The target was the probable chemoreceptor glutamine deamidase CheD from Pararhodospirillum.

Target sequence: MIPMTNDPTISRRRVVDPRTGSTLIRLQRSEHHVSRVLSEVLSCEIAACVALCVHDGQRSLGGMMSVLLPARSQDAMVSAACERYGVHVLERLFIDLERAGGRRTRLEARLYGGAERDPADLSAGPRTVALIERVLEEWGIVISEQDTGGLNVRRVQFSPVTGRARVSVLDEVRADQILLQEVRRAPVLMHGPSGTIEVYE

Starting nanobody, numbered sequentially: QVQLQESGGGLVQPGGSLRLSCAASGTIVSTKNMGWYRQAPGKERELVASITKNGFPIYAESVEGRFTISRDNVKNTLYLQMNSLKPEDTAMYYCRDVYGPSWGQGTQVTVSS

A model of the two together, with the target as the first chain:
């Protein structure tokens, strides 16, 4: 009987660093992860996507998410649906943080990415940064470090337990591959029978 | 001073093929991230395909496997080969330097029986 609890995509996303013994967990667009395990390091490579790292220093836990809003639309219903999608991705992270024992009042946030690199809409990265900033301000969460915008394509590695992050700038050959991955993972907007607009991952 | 001129559009039956061209002057296509975009009536302009300056192609999901972006450095021209065309591909097609401000005038592609 084949063990059916192991998703092959989950296996490809966890790598043990032989130098440190740390487990590297790779995240892609619209994914998040919460951890209380000292040996786990969360990682993403992002061009226009924005990485949000959060840490509860009192409980020694944290999480990371990666998100990018769809291309800008002049249609107000589409714009509202895109904002709801962005807020929903943030809410999933914070629900899991609270379930793990974190508290919003203790969280410190770090924000990375959001480059003006999305060929579908160069403003998508900056707009995603702005959405996250508004939501965090409304929730009373302090941003302690921010490296966003511009043209850099970044690798972010974050320790949820210690709250430390490392950011590296990637070369243009790797950046081309990251851009492809971000475009391929774009969410789908669909019109419902009643005119409602839904965003699918 | 950058000028982009699209051509090669027309009327085709479903399943047909077209090759669009974008002749450039005032810029060198092989040194830029170049892209094809389209806009259907009543819809917003959307990315179809782009090619990075290192030659790496990026496709929208709706056209992947059917369309091929390429460039000719001698002619300083960007191409879009469109195969297996569908009525949903009907649109005005534009080329662009992805990071530049300039758009071409566009070329109309109409897919209908």
């Amino acid at each position: 009987m084949i063990p059916m609890t192991n998703d092959p995509t989950i296996s490809r996303r966890r790598v043990v660093d032989p130098r440190t013994g740390s487990t590297l967990i790779r995240l892609q667009r619209s994914e998040h992860h919460v951890s209380r395990v000292l040996s786990e390091v969360l990682s993403c490579e992002i061009a226009a996507c924005v990485a949000l790292c959060v840490h509860d220093g009192q409980r020694s836990l944290g999480g990371m998410m990666s998100v990018l809003l769809p291309a800008r639309s002049q249609d107000a219903m589409v714009s509202a649906a895109c904002e709801r999608y962005g807020v929903h991705v943030l809410e999933r992270l914070f629900i899991d943080l609270e379930r793990a024992g974190g508290r919003r009042t203790r969280l410190e946030a770090r924000l990375y990415g959001g480059a003006e690199r999305d060929p579908a809409d160069l403003s998508a990265g900056p707009r995603t940064v702005a959405l996250i900033e508004r939501v965090l301000e409304e929730w009373g969460i302090v941003i302690s470090e921010q490296d966003t915008g511009g043209l850099n394509v970044r690798r972010v590695q974050f320790s949820p337990v210690t709250g430390r992050a490392r950011v590296s700038v990637l070369d243009e050959v790797r950046a081309d591959q990251i851009l492809l991955q971000e475009v391929r993972r774009a969410p789908v907007l669909m019109h419902g029978p009643s005119g409602t607009i839904e965003v699918y991952e | 001073q950058v000028q982009l001129q699209e051509s090669g559009g027309g009327l085709v039956q479903p399943g047909g093929s077209l090759r669009l061209s974008c002749a450039a002057s005032g810029t060198i296509v092989s040194t830029k991230n170049m892209g094809w975009y389209r806009q259907a009536p009543g819809k917003e302009r959307e990315l179809v395909a782009s090619i990075t300056k290192n030659g790496f192609p990026i496709y929208a999901e709706s056209v992947e496997g059917r369309f091929t972006i390429s460039r000719d450095n001698v002619k300083n021209t960007l191409y879009l080969q469109m195969n297996s065309l569908k009525p949903e591909d009907t649109a005005m097609y534009y080329c662009r330097d992805v990071y530049g401000p300039s758009w071409g005038q566009g070329t109309q592609v109409t897919v209908s029986s």

All structures and effects on binding described here came from computation, and none was measured.

The first step, I58→L in the binder's CDR2, gave a large predicted loss. Isoleucine had rested against L179, L180 and V183 on a target helix, whereas the leucine variant could not be placed on the target with confidence. Since the two side chains are equally large and similarly hydrophobic, the position of the branch probably mattered.

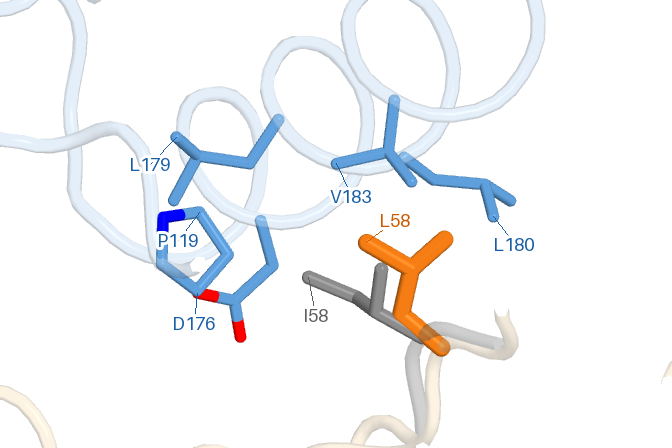
I58→L overlaid on the earlier pose near target L179, L180 and V183, with the old side chain gray, the new orange and target residues blue. Here and below, any dashes link polar atoms that lie close in one sampled model; a bond that most other predictions lack is treated as absent in the text.

With I58→E, the predicted effect was strongly negative, and no reliable complex emerged. A carboxylate would have been poorly accommodated on the nonpolar patch that isoleucine covered, and the starting design was retained.

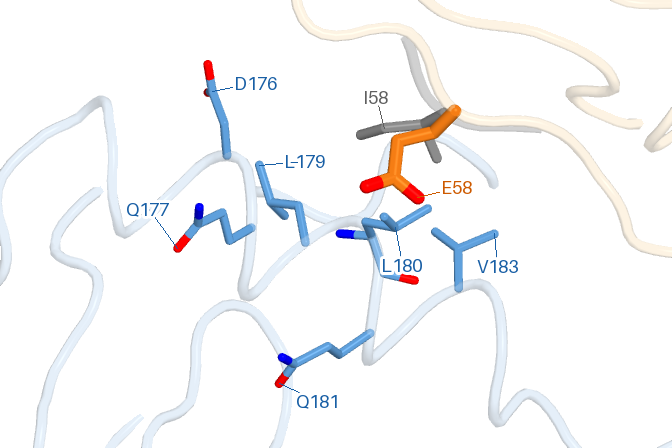
I58→E overlaid on the earlier pose, with target L179, L180 and V183.

Predicted affinity increased with F56→M, also in CDR2. Methionine lay against the same target residues as phenylalanine had, D176, Q177 and L180, so the contacts alone did not explain the gain. A flexible chain may have followed the helix surface more easily than a rigid ring. This variant became the best design so far.

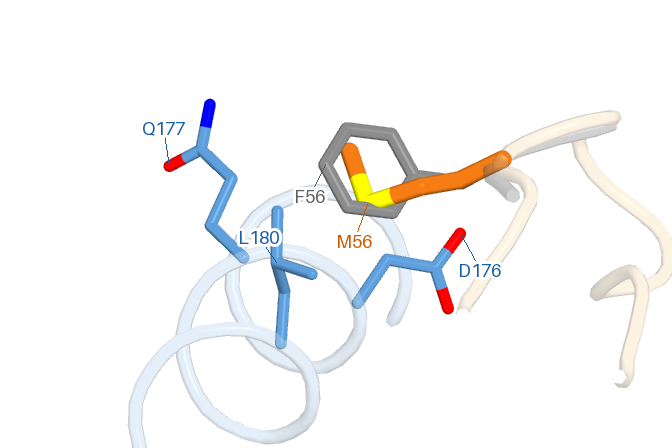
F56→M beside target D176, Q177 and L180.

The next step combined Y59→L in CDR2 with Y99→H in CDR3 and was predicted to bind far worse. The binder's Y59 had only grazed target V183, but its Y99 had hydrogen-bonded to target R117 and leaned on both R117 and L122. The variant's binding mode was uncertain. Losing the more engaged tyrosine was the likelier cause, although the mutations were not separated.

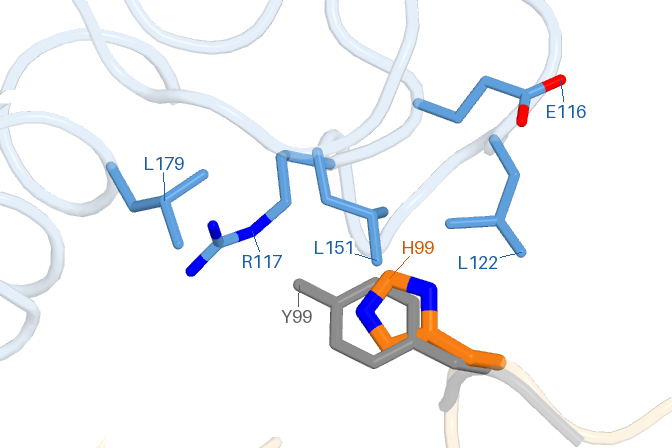
Y99→H overlaid on the earlier pose, with target R117 and L122.

Together, I28→P in CDR1 and N54→G in CDR2 were predicted to be deleterious. Neither residue at position 28 made lasting contact with the target. At 54, asparagine had hydrogen-bonded to target D176, which glycine scarcely reached. The missing bond could account for the loss, as could an effect of proline on loop shape.

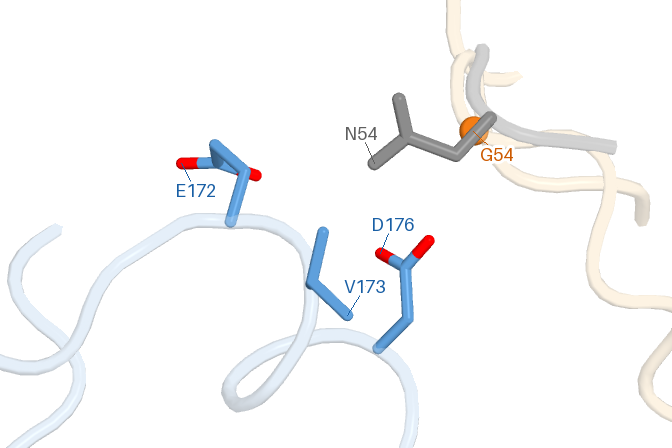
N54→G near target E172, V173 and D176.

A predicted gain followed from the CDR2 pair S50→V and T52→S. Valine settled against target P119, which serine had only brushed, offering a nonpolar partner to the proline ring. At 52, serine kept threonine's hydrogen bond to target D176 but gave up its packing there, and the binder's framework residue E44 lost contact with target Q74. The new contact at P119 plausibly outweighed these losses, though neither mutation was tested alone. Both were carried forward alongside M56.

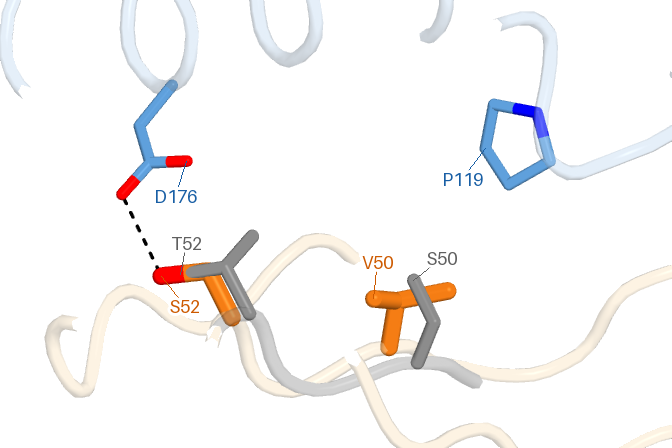
S50→V and T52→S with target P119 and D176.

Introducing N54→R, M56→F and Y99→N sharply decreased predicted affinity. Arginine replaced a hydrogen bond to target D176 with a salt bridge and extended over E172 and V173, while the binder's framework L47 gained contact with target V183. Phenylalanine touched D176 and L180, where methionine in the best design so far touched D176 and Q177. Asparagine at 99 lost tyrosine's hydrogen bonds to the side chain and backbone of R117 and hardly reached L122. This retreat of CDR3, with the reversal of an earlier gain at 56, may have overwhelmed any benefit of the new contacts.

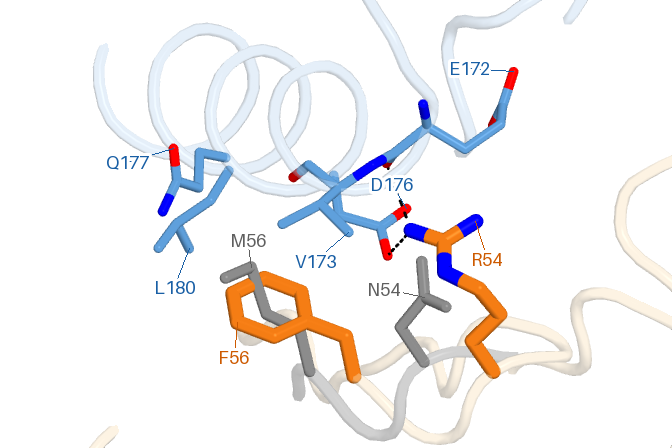
N54→R and M56→F with target E172, V173, D176, Q177 and L180.

For S52→H with V98→K, the predicted effect was again strongly negative. Serine had bonded to target D176, and valine, in CDR3, had sat against target P119. The variant had no dependable placement, but a bulky ring might have crowded the first site, and a long charged chain might have suited the second poorly.

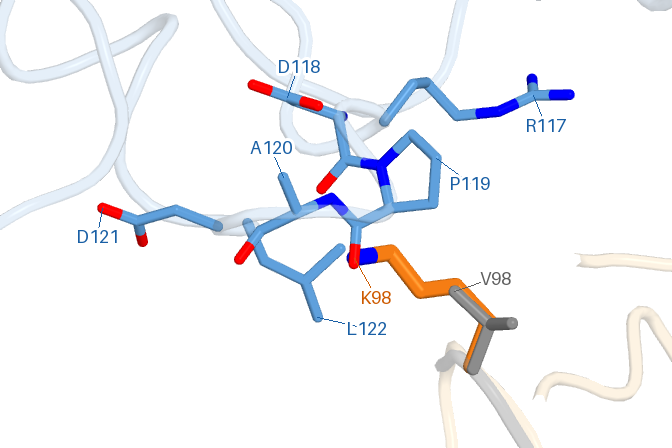
V98→K overlaid on the earlier pose, with target P119 and its neighbors.

The combination of I58→N, Y59→F and Y99→R brought a large predicted loss and left the complex ill defined. It put a polar amide on the target's L179, L180 and V183 patch while removing the tyrosine that held R117. Either could have been costly, whereas position 59 had little direct contact to lose.

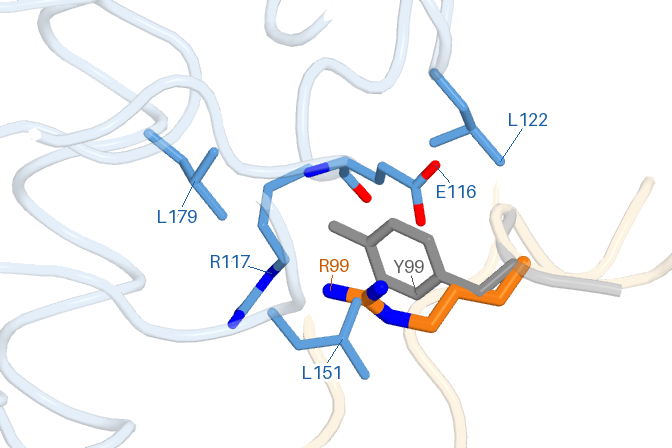
Y99→R overlaid on the earlier pose, with target E116, R117 and L122.

A variant carrying N54→T, Y59→N and Y99→W was predicted to bind much worse. It replaced the side chains bonded to target D176 and R117, as well as the one skimming V183, and no trustworthy arrangement resulted. Tryptophan preserved aromatic character but lacked tyrosine's hydroxyl and shape; its share of the loss could not be determined.

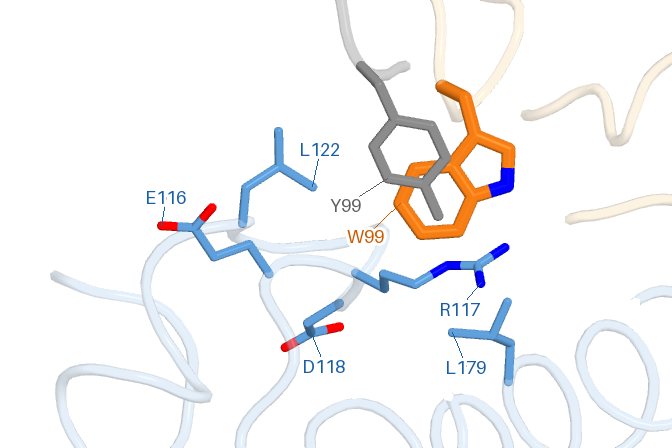
Y99→W with target E116, R117 and L122.

Pairing N54→R with Y99→R was predicted to be highly deleterious. Both arginines were introduced near acidic target residues, D176 and E116 respectively, yet the binder found no well-defined position. Complementary charge was apparently insufficient, in this background, to replace the hydrogen bonds of asparagine and tyrosine.

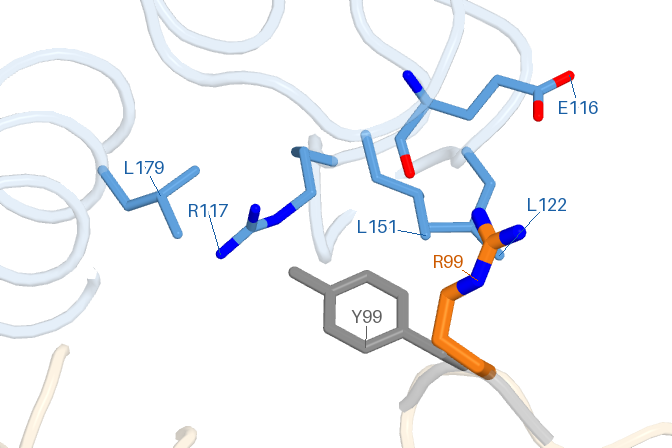
Y99→R overlaid on the earlier pose, near target E116 and R117.

On its own, Y99→S caused a steep fall in predicted affinity, with no credible complex. Serine retained a hydroxyl but was presumably too short to bond to target R117 or cover L122 as tyrosine had.

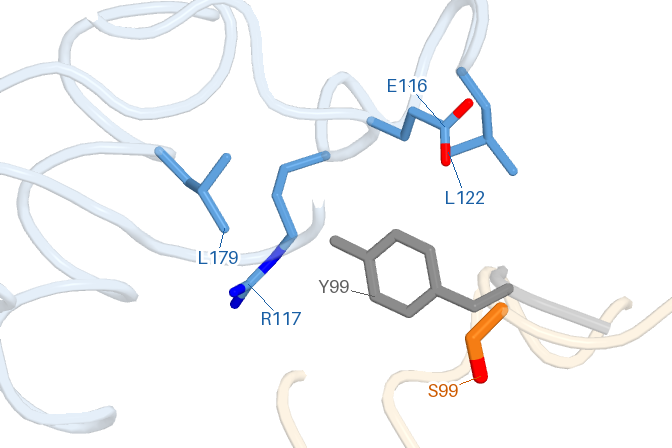
Y99→S overlaid on the earlier pose, with target R117 and L122.

The single mutation Y99→R likewise produced a large predicted loss. Tyrosine's contacts with target R117 and L122 gave way to an uncertain binding mode, so length and hydrogen-bonding capacity did not suffice here. This mutation alone could have accounted for the earlier losses in variants containing it.

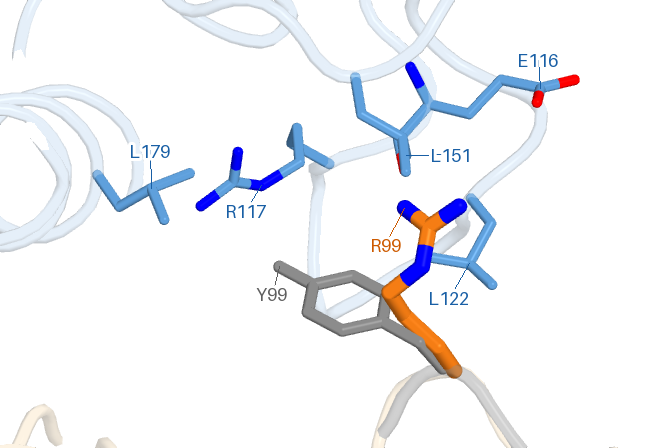
Y99→R overlaid on the earlier pose, beside target R117, L122 and L151.

When V50→L was combined with S52→H, the predicted effect was strongly negative. Both enlarged compact side chains, one against target P119 and the other bonded to D176. Crowding was a reasonable explanation, though no dependable structure confirmed it. Histidine at 52 had now appeared in two heavy losses, but never alone.

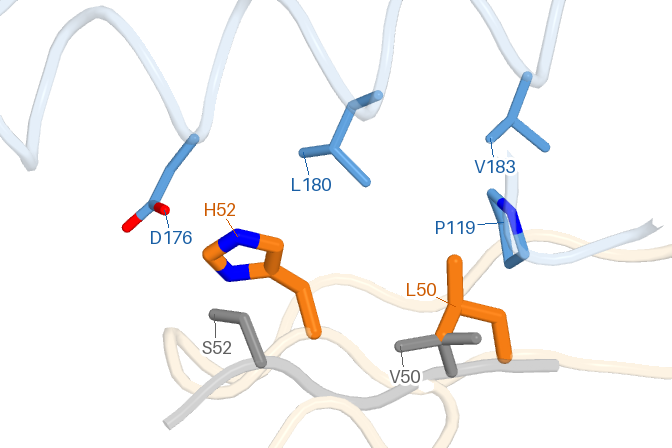
V50→L and S52→H with target P119, D176, L180 and V183.

Y59→F together with Y99→R was predicted to bind far worse, and the placement remained unresolved. Removing a hydroxyl from a residue at the fringe of target V183 did not offset the loss of the binder's Y99 contacts with R117 and L122.

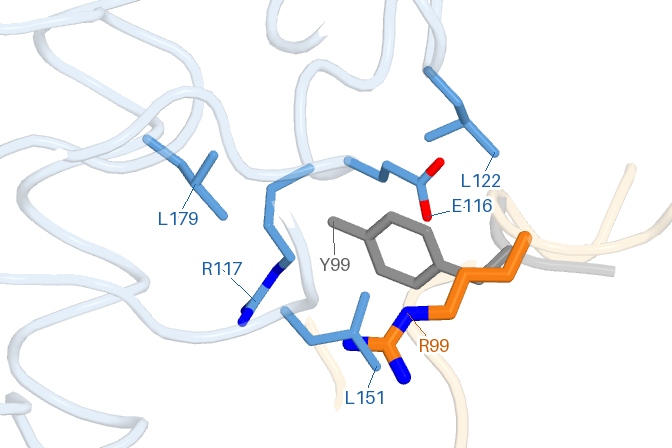
Y99→R overlaid on the earlier pose, with target E116, L122 and L179.

The step combining S52→T, N54→R and Y99→R yielded a predicted gain and became the best design so far. Threonine kept the hydrogen bond to target D176 and restored packing against it. R54 gave up asparagine's bond to D176 and lay along E172 and V173. R99 exchanged tyrosine's contacts with R117 for a salt bridge to E116 and a hydrogen bond to its backbone, while still resting on L122. The same two arginines had brought a large predicted loss with serine at 52, so a single methyl group separated the outcomes. Threonine may have steadied CDR2 on the helix enough for the arginines to engage, although the contacts did not fully explain so large a difference.

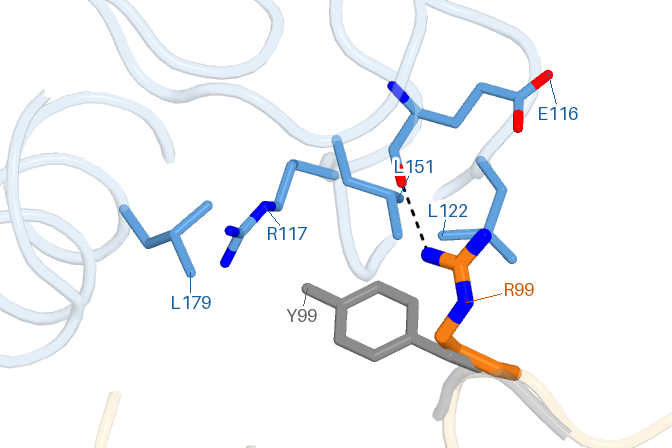
Y99→R with target E116, R117 and L122.

This was the best design overall. It differed from the start by S50→V, N54→R, F56→M and Y99→R, had a confidently modelled interface, and was predicted to bind far better.

Final sequence: QVQLQESGGGLVQPGGSLRLSCAASGTIVSTKNMGWYRQAPGKERELVAVITKRGMPIYAESVEGRFTISRDNVKNTLYLQMNSLKPEDTAMYYCRDVRGPSWGQGTQVTVSS

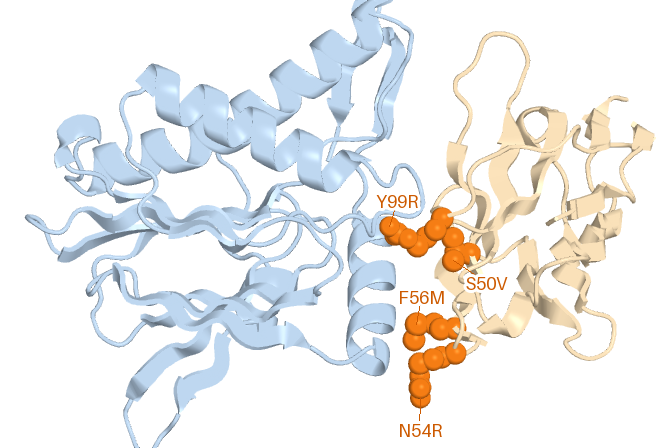
The final complex, with the target pale blue, the binder pale orange and side chains differing from the start as orange spheres.

Taken together, the predictions favored a binder that gripped both the target helix spanning E172 to R184 and the loop around P119. On the helix, they favored isoleucine at 58 against L179, L180 and V183, methionine over phenylalanine at 56, and a small hydroxyl-bearing residue at 52 bonded to D176. On the loop, they favored compact nonpolar valines at 50 and 98 against P119, and a long side chain at 99 that reached L122 while making polar bonds: tyrosine to R117, or arginine to E116. Arginine at 99 was favored only in the company of T52 and R54. The unmutated framework supported both regions, with binder Y37 bonded to the backbone of target P119, L47 against P119, A120 and V183, E44 bonded to S73, and E64 paired with R184.

The predictions argued against leucine or glutamate at 58, serine at 99, and arginine at 99 while position 52 held serine. Larger residues at 50 and 52, lysine at 98, glycine at 54, and histidine, asparagine or tryptophan at 99 also accompanied predicted losses, though only in combinations that left their individual effects uncertain.